Side-chain swaps in an antibody Fv modelled against a bacterial acyl-CoA-binding protein

The target is a bacterial acyl-CoA-binding protein: MSDDVKARFEQAMERSKSLPKQPPAVLLDLYGLFKQATAGDAAGKRPGAFDIRGRAKYDAWAARKGTSASDAMGAYVAYVEKLAGN

The starting Fv, numbered sequentially along its heavy (H:) and light (L:) chains, is: VH: QVQLVESGGGVVRPGRSLRLSCAASGFTLLNLYENWVRQAPGKGLEWVAYINLIFDNPYYRDSVKGRFTISRDDSKNTLYLQMNSLRTEDTAVYYCARDDYEFISASGVWIKMAVWGLGTTVTVSS VL: DIVMTQSPLSLSVTPGEPASISCRSSQSLLDSLGKNLLDWYLQKPGHSPQLLIYLASIRASGVPDRFSGSGSGTEYTLKISRVEAEDVGVYYCMQSLSPHNTFGQGTKLEIK

Backbone model:
């Protein structure tokens, strides 16, 4: 993995902390990319039906199955840059 | 129906600390943002902080940044506000409030601060 | 921060008569989807705030239809077509376009 992509990803993660409130769908998309980039394909047990937030997070992560860490990092960076005022 | 009840308020001297709790009861739909809002005596409403519950990212008004910490314990369905280095201007009733989401995937209705707690009083005086 | 300015700050109304409260923002509250990110709250005496109107014009559940909201951009209005005794309290507008959500100063509504 390119050190440049990883450095940009780390910078984008820090920048994301100052973003305005995002609609739920946008926030979950960012989460899915973040988890795919940092933890790979979704693993573990899908949360039960009463854990609505946990289930939404798991599903957003699982939707990115098969995306490489480098591609997930690039997509996350682009998304954060778009939300930050672009 | 969700009900929010704050606790942990009190009377303290400047420089001291307090920890506020906001316990939720009743069933809830998806909640992604929870907020603290305060109201000084005889004054209007002032937003203090929110936490995004997807990333656990907090956001603070400038006057409390570095002194206050918002956090959540999902197992207890409880929101916290740790208030350190309290100042007289922090004197207020503190409310927790949560956003509501009627439907995420189709219409996307997002209602900010739809449900409010009862409030807990913090008095900072020498 | 986006400054929210309400007028009047105090309003005394005969029961059954209309009331109107305006709210002006220091910048447009219109988001990229055409939604006006302006909400109205009522704080009745001795109570916590409650949502009345969201997205400038949509009544929250359980809010009587005598309450209506309108406006766009930087100018917003809350109207009560026929004021009742239970409507007393302080009305706040709030913007949520910025993460630093800000409230107007409040408008105290009293009977007579």
């Amino acid at each position: 993995m390119s050190d440049d992509v990883k450095a940009r990803f780390e910078q984008a993660m820090e920048r994301s902390k100052s973003l305005p409130k995002q609609p739920p769908a946008v926030l979950l998309d960012l989460y899915g990319l973040f988890k795919q980039a940092t933890a790979g394909d979704a693993a573990g047990k899908r949360p039960g039906a009463f854990d609505i937030r946990g289930r939404a997070k798991y599903d957003a992560w699982a939707a990115r199955k098969g995306t490489s860490a480098s591609d997930a990092m690039g997509a996350y960076v682009a998304y954060v840059e778009k939300l930050a005022g672009n | 129906q969700v009900q929010l009840v704050e606790s942990g308020g009190g009377v303290v001297r400047p420089g001291r600390s307090l920890r506020l709790s906001c316990a939720a009861s009743g069933f809830t739909l998806l909640n992604l943002y929870e907020n603290w809002v305060r109201q000084a005596p005889g004054k209007g409403l002032e937003w203090v902080a929110y936490i995004n519950l997807i990333f656990d990212n907090p956001y603070y008004r400038d006057s409390v940044k570095g002194r206050f910490t918002i956090s959540r314990d999902d197992s207890k369905n409880t929101l916290y506000l740790q208030m350190n280095s309290l100042r007289t201007e922090d004197t207020a009733v503190y409310y927790c409030a949560r956003d509501d989401y009627e439907f995420i995937s189709a219409s996307g209705v997002w209602i900010k601060m739809a449900v409010w707690g009862l409030g807990t009083t913090v008095t900072v005086s020498s | 921060d986006i400054v929210m300015t309400q007028s009047p700050l105090s309003l005394s109304v005969t029961p059954g008569e209309p009331a109107s409260i305006s709210c002006r923002s220091s910048q447009s509250l219109l988001d990229s989807l055409g939604k006006n990110l302006l909400d109205w709250y009522l704080q009745k005496p001795g109570h916590s705030p409650q949502l009345l109107i969201y997205l400038a014009s949509i009544r929250a559940s359980g809010v009587p239809d005598r309450f209506s909201g309108s406006g766009s951009g930087t100018e917003y209005t809350l109207k009560i077509s026929r004021v009742e005794a239970e409507d007393v309290g302080v009305y706040y507008c709030m913007q949520s376009l910025s993460p630093h959500n800000t409230f107007g100063q409040g408008t105290k509504l009293e009977i007579k």

All structures here are predicted, and every statement about binding is computed from those models rather than measured.

Trial 1 makes the swap H:Y33G in CDR-H1, and the modelled interaction gets much weaker than in the template, the best design so far. The tyrosine lies against target residues K21 and L27 (target residues carry no prefix) and hydrogen-bonds to the backbone of Q22. Glycine has no side chain to supply these contacts, which may be why the variant cannot be placed reliably on the target.

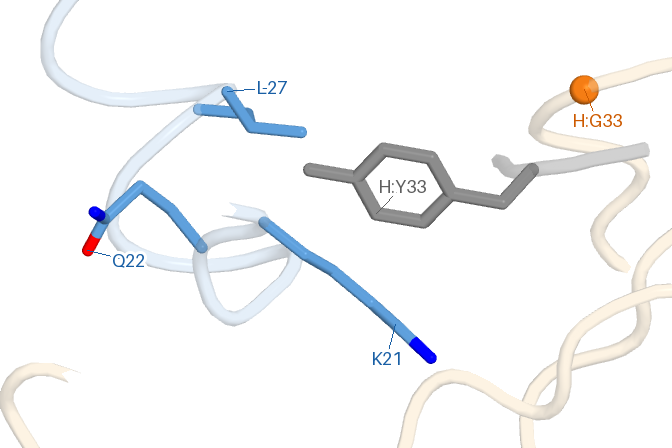
H:Y33G, with the old side chain in gray, the new residue in orange and target residues K21, Q22 and L27 in blue. Each close-up shows one of several predicted models, with close polar atoms joined by dashes; some don't hold up in repeat predictions, and the text doesn't count them.

Trial 2 combines H:L53I in CDR-H2 with L:P99L in CDR-L3, a pair strongly disfavored by the calculation. The isoleucine keeps the contact with R53, but where L:P99 rests on P20, leucine only grazes L19 and P20. Also lost are the H:N35 hydrogen bond to K21 and the packing of H:L30 against I52 and H:I54 against R53. Altered branching or the loss of proline's rigidity could shift the loops, but the two effects cannot be separated.

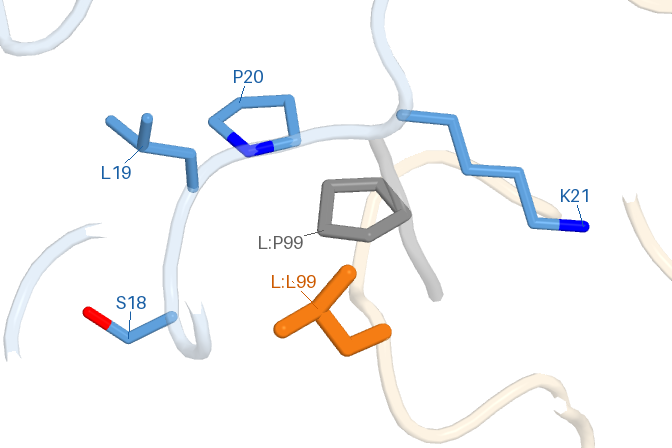
L:P99L beside target residues S18, L19, P20 and K21.

In trial 3, H:Y33N is predicted to be highly deleterious. The model finds no dependable binding arrangement. Asparagine can form hydrogen bonds, but it is probably too short to reach the Q22 backbone as tyrosine does, and it offers K21 and L27 no ring.

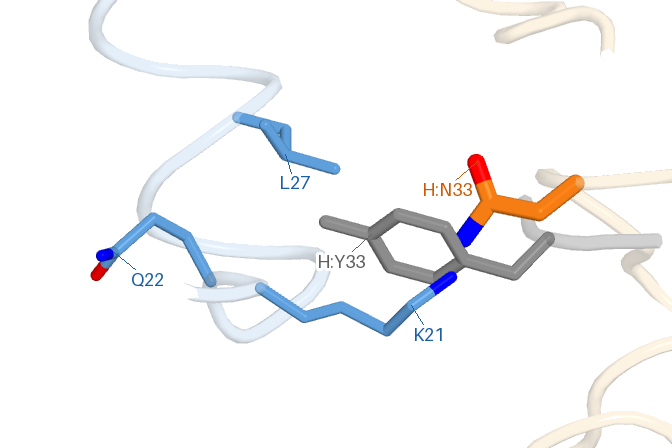
H:Y33N with target residues K21, Q22 and L27.

Trial 4 introduces H:I54Y in CDR-H2, and the modelled interaction weakens sharply. The isoleucine sits among L27, L28, Y31, R53 and K57, all in target helices, while its backbone hydrogen-bonds to K57. With tyrosine the position of the Fv becomes uncertain, suggesting that this site cannot accommodate a long aromatic side chain.

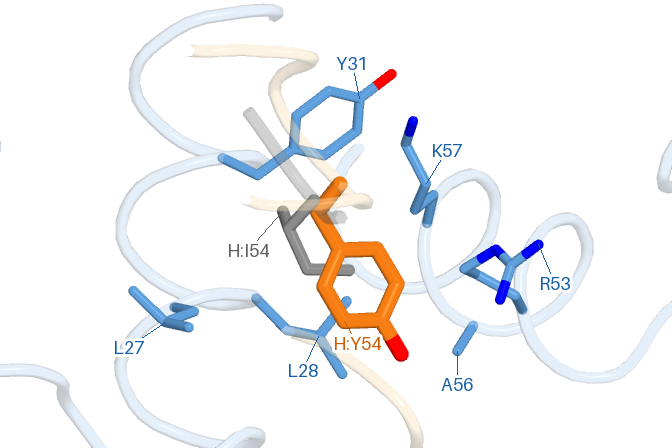
H:I54Y among target residues L27, L28, Y31, R53, A56 and K57.

H:Y33D, in trial 5, is heavily disfavored by the calculation. Aspartate forms a salt bridge with K21 in place of the tyrosine's packing and hydrogen bond. Nearby, H:N35 and H:Y50 lose K21 and H:N52 loses L27, while H:W110 picks up L27 and H:K112 brings a like charge close to K21. An added charge pair appears to be a poor substitute for the ring and the contacts around it.

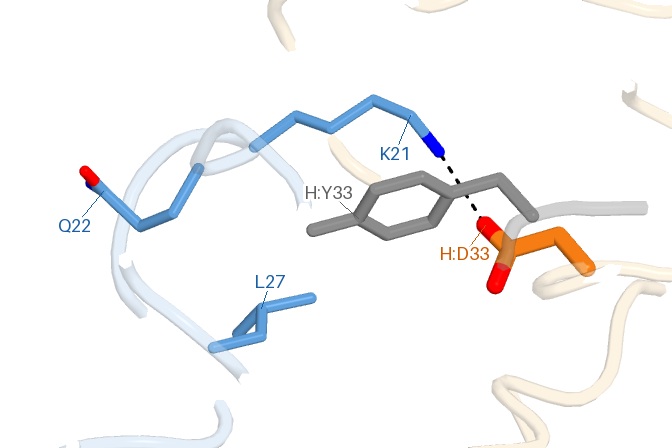
H:Y33D with target residues K21, Q22 and L27.

Trial 6 tests H:F55K in CDR-H2, with a large deleterious effect predicted. Phenylalanine covers a hydrophobic patch formed by L27, L30, Y31 and F34, whereas the lysine variant has no well-defined placement. Burying a charge against this patch is likely to be costly.

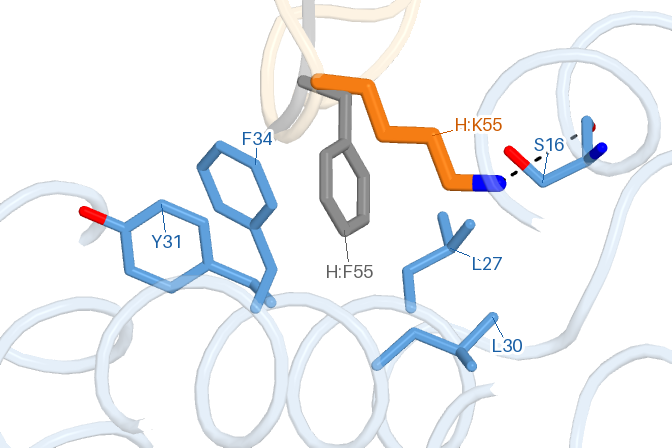
H:F55K with target residues S16, L27, L30, Y31 and F34.

With H:F55Y in trial 7, the modelled interaction is far weaker. Tyrosine still lies against L30, Y31 and F34 and adds hydrogen bonds to the backbone of L30 and Y31, but it leaves L27. H:Y101 gains contact with P23 and H:W110 bonds to the Q22 backbone, while the hydrogen bonds from H:Y33 to Q22 and H:N35 to K21 disappear, as does the H:N52 contact with L27. Making room for one hydroxyl seems to displace other parts of the interface.

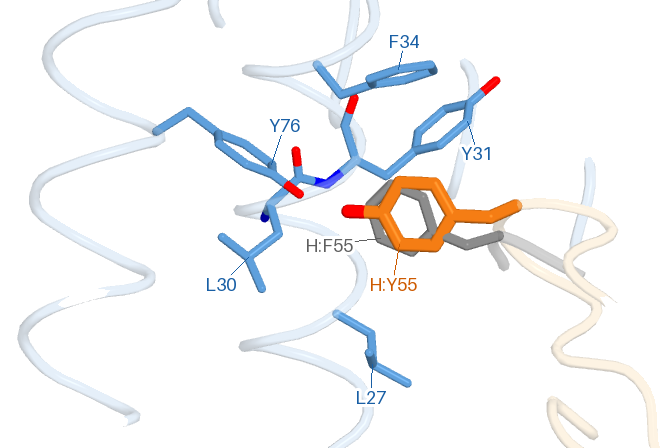
H:F55Y with target residues L27, L30, Y31, F34 and Y76.

Trial 8 pairs H:N52V with H:I54R in CDR-H2, and the calculation strongly disfavors the result. Both original residues touch L27, and the variant yields no trustworthy complex. Arginine, like tyrosine, may be too large for the H:I54 site, although the valine could also contribute.

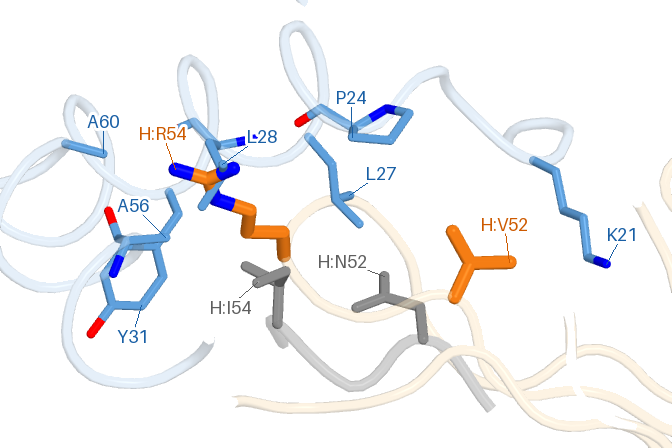
H:I54R and H:N52V laid onto the earlier design's pose, with target residues K21, P24, L27, L28, Y31, A56 and A60.

In trial 9, the CDR-H2 swap H:N57G is predicted to be severely deleterious. The asparagine only brushes K17, yet without it the Fv has no reliable placement, so direct contacts do not explain the result. Glycine might loosen the loop that carries H:I54 and H:F55.

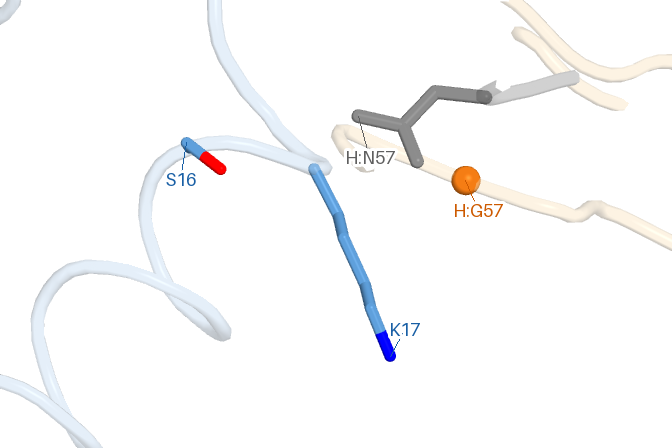
H:N57G near target residues S16 and K17.

Trial 10 places L:N101H in CDR-L3, and the modelled interaction gets stronger. Asparagine scarcely reaches K21, whereas histidine hydrogen-bonds to it. In addition, H:D99 now packs against K21, H:Y101 meets P23 and H:W110 bonds to the Q22 backbone. A ring nitrogen of neutral histidine can accept a hydrogen bond from lysine, which plausibly helps secure this target loop. This variant replaces the starting design as the template.

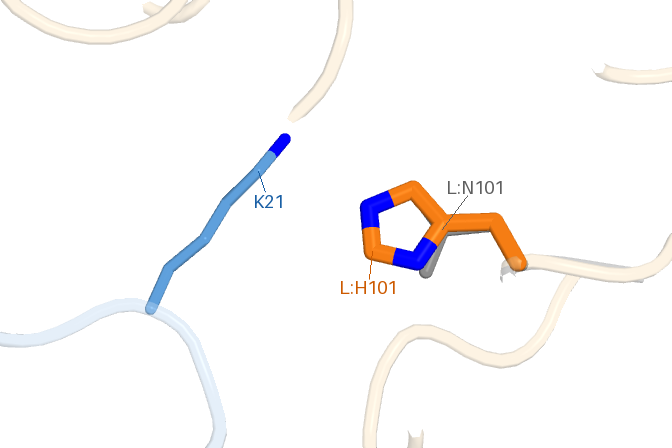
L:N101H and target residue K21, with the old binder laid onto the new pose.

L:L97F, in trial 11, is predicted to be neutral. Either side chain at this CDR-L3 position makes only glancing contact with P20, so the ring apparently finds nothing more to cover. The swap is not kept.

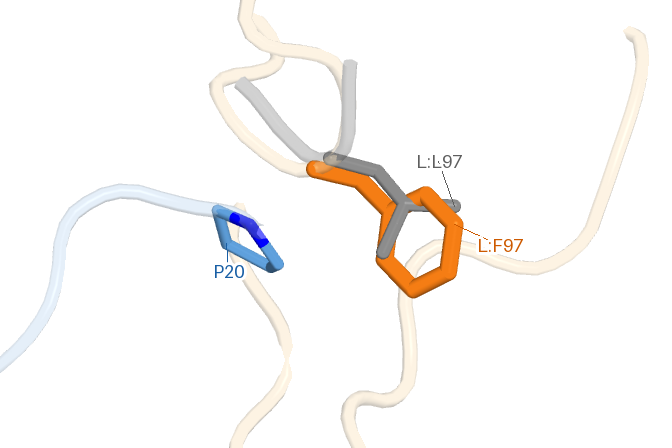
L:L97F near target residue P20.

Trial 12 combines H:N31L in CDR-H1 with H:N57F in CDR-H2, and the pair is favored by the calculation. Residue H:31 hydrogen-bonds to R53 through its own backbone both before and after. H:N57 has no persistent target contact in the template, but phenylalanine lies against K17, presumably along the lysine's hydrocarbon stem. H:L30 gains P24 and L:S32 gains L83, while H:I54 loses L28. The new ring contact is a plausible contributor, but neither swap is tested alone. Both enter the template.

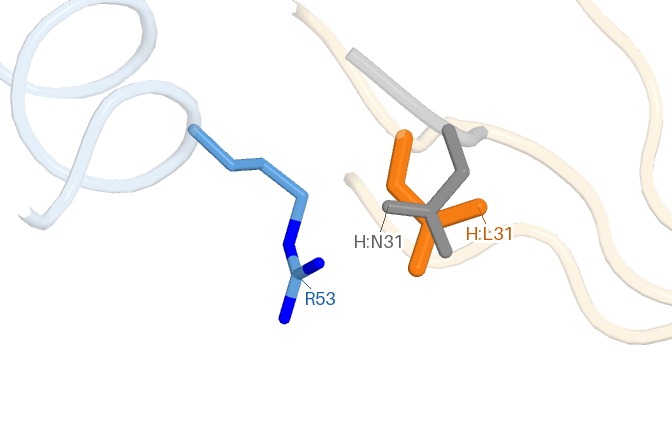
H:N31L beside target residue R53.

In trial 13, H:Y33M makes the modelled interaction much weaker. Methionine holds none of the tyrosine's contacts with K21, Q22 and L27. H:I54 regains L28 but loses R53, H:F55 loses L27 and H:L30 loses P24. Taken with the glycine, asparagine and aspartate variants, this suggests that the site needs tyrosine's combination of a flat ring and a distant hydroxyl.

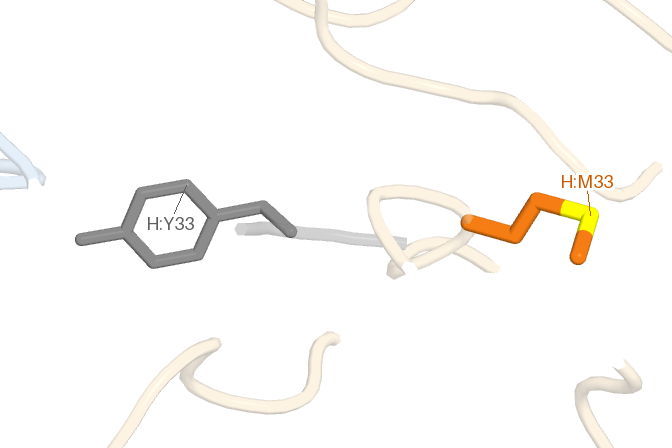
H:Y33M, with the old binder laid onto the new pose and no target residue near enough to be drawn.

Trial 14 makes the CDR-H1 swap H:L29G, which is predicted to be beneficial. Leucine and glycine each only skim I52, so the local contact offers no explanation. Elsewhere, H:D56 forms a salt bridge with K57, H:V109 settles against P24 and L:S32 bonds to the K82 backbone, while H:L30 and H:W110 leave P24 and the H:L31 backbone bond to R53 is lost. Removing the side chain may let the Fv seat itself differently. The swap is carried forward.

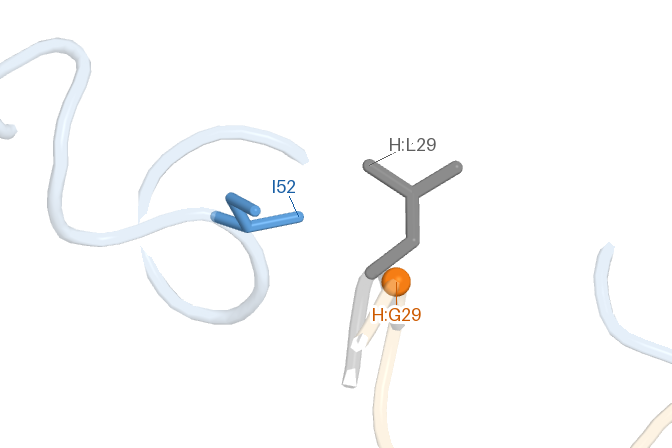
H:L29G near target residue I52.

With H:Y101W in trial 15, the modelled interaction is essentially unchanged. Both aromatic residues at this CDR-H3 position rest on P24, and H:V109 gains a contact with P23. Tyrosine seems to provide enough ring surface for the proline already, and the template retains it.

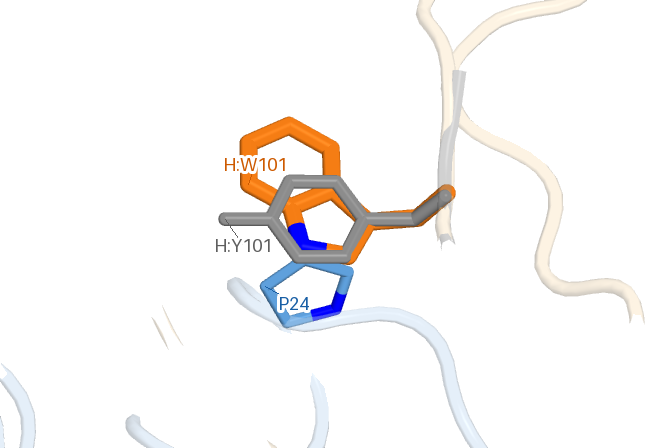
H:Y101W beside target residue P24.

Trial 16 tests L:S32Q in CDR-L1, which the calculation neither favors nor disfavors. Serine hydrogen-bonds to the backbone of K82 and L83, near the target's C-terminus, whereas glutamine packs against L83 and G85. H:L30 also gains I52, and H:V109 gains P23. The added packing may roughly offset the lost hydrogen bonds, and serine stays.

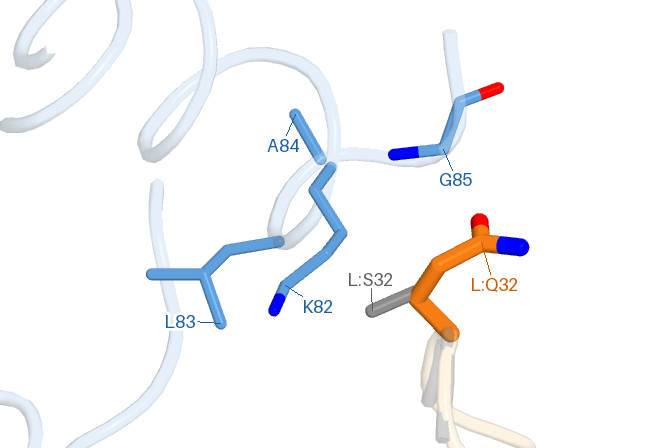
L:S32Q with target residues K82, L83, A84 and G85.

The best design overall is that of trial 14, which carries H:L29G, H:N31L, H:N57F and L:N101H. Its interface is predicted with confidence, and its modelled interaction is much stronger than that of the starting Fv.

Its sequence is: VH: QVQLVESGGGVVRPGRSLRLSCAASGFTGLLLYENWVRQAPGKGLEWVAYINLIFDFPYYRDSVKGRFTISRDDSKNTLYLQMNSLRTEDTAVYYCARDDYEFISASGVWIKMAVWGLGTTVTVSS VL: DIVMTQSPLSLSVTPGEPASISCRSSQSLLDSLGKNLLDWYLQKPGHSPQLLIYLASIRASGVPDRFSGSGSGTEYTLKISRVEAEDVGVYYCMQSLSPHHTFGQGTKLEIK

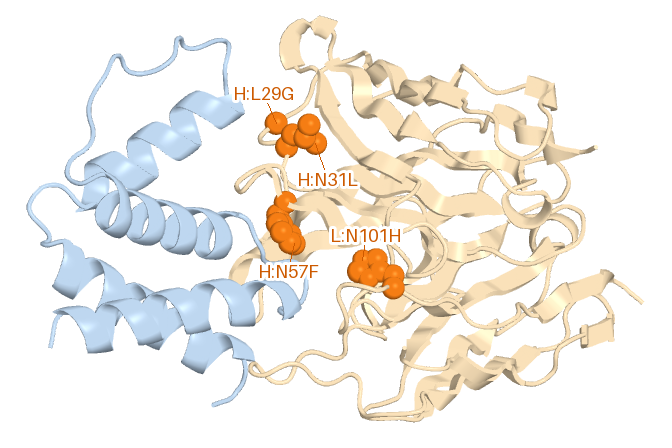
The final complex, with the target in pale blue, the binder in pale orange and the side chains that differ from the start as orange spheres.

The predictions favor a binder that surrounds K21 in the target loop and covers the neighboring helical surface around L27. At K21 they favor tyrosine at H:33, supported by the ring of H:Y50, the negative charge of H:D99 and hydrogen bonds from H:N35 and L:H101. On the helices they favor a compact aliphatic residue at H:54 and a nonpolar ring at H:55, flanked by salt bridges from H:D56 to K57 and from framework residue H:D74 to R53. Toward the edges, they favor glycine at H:29, and phenylalanine at H:57 together with leucine at H:31, while H:101, L:32 and L:97 each tolerate the one alternative tried.

The calculations argue against replacing H:Y33, putting a long or charged side chain at H:54, adding a charge or hydroxyl at H:55, using glycine at H:57, or combining H:L53I with L:P99L. In these models, a new salt bridge or hydrogen bond does not compensate for disturbing the existing contacts around K21 and L27.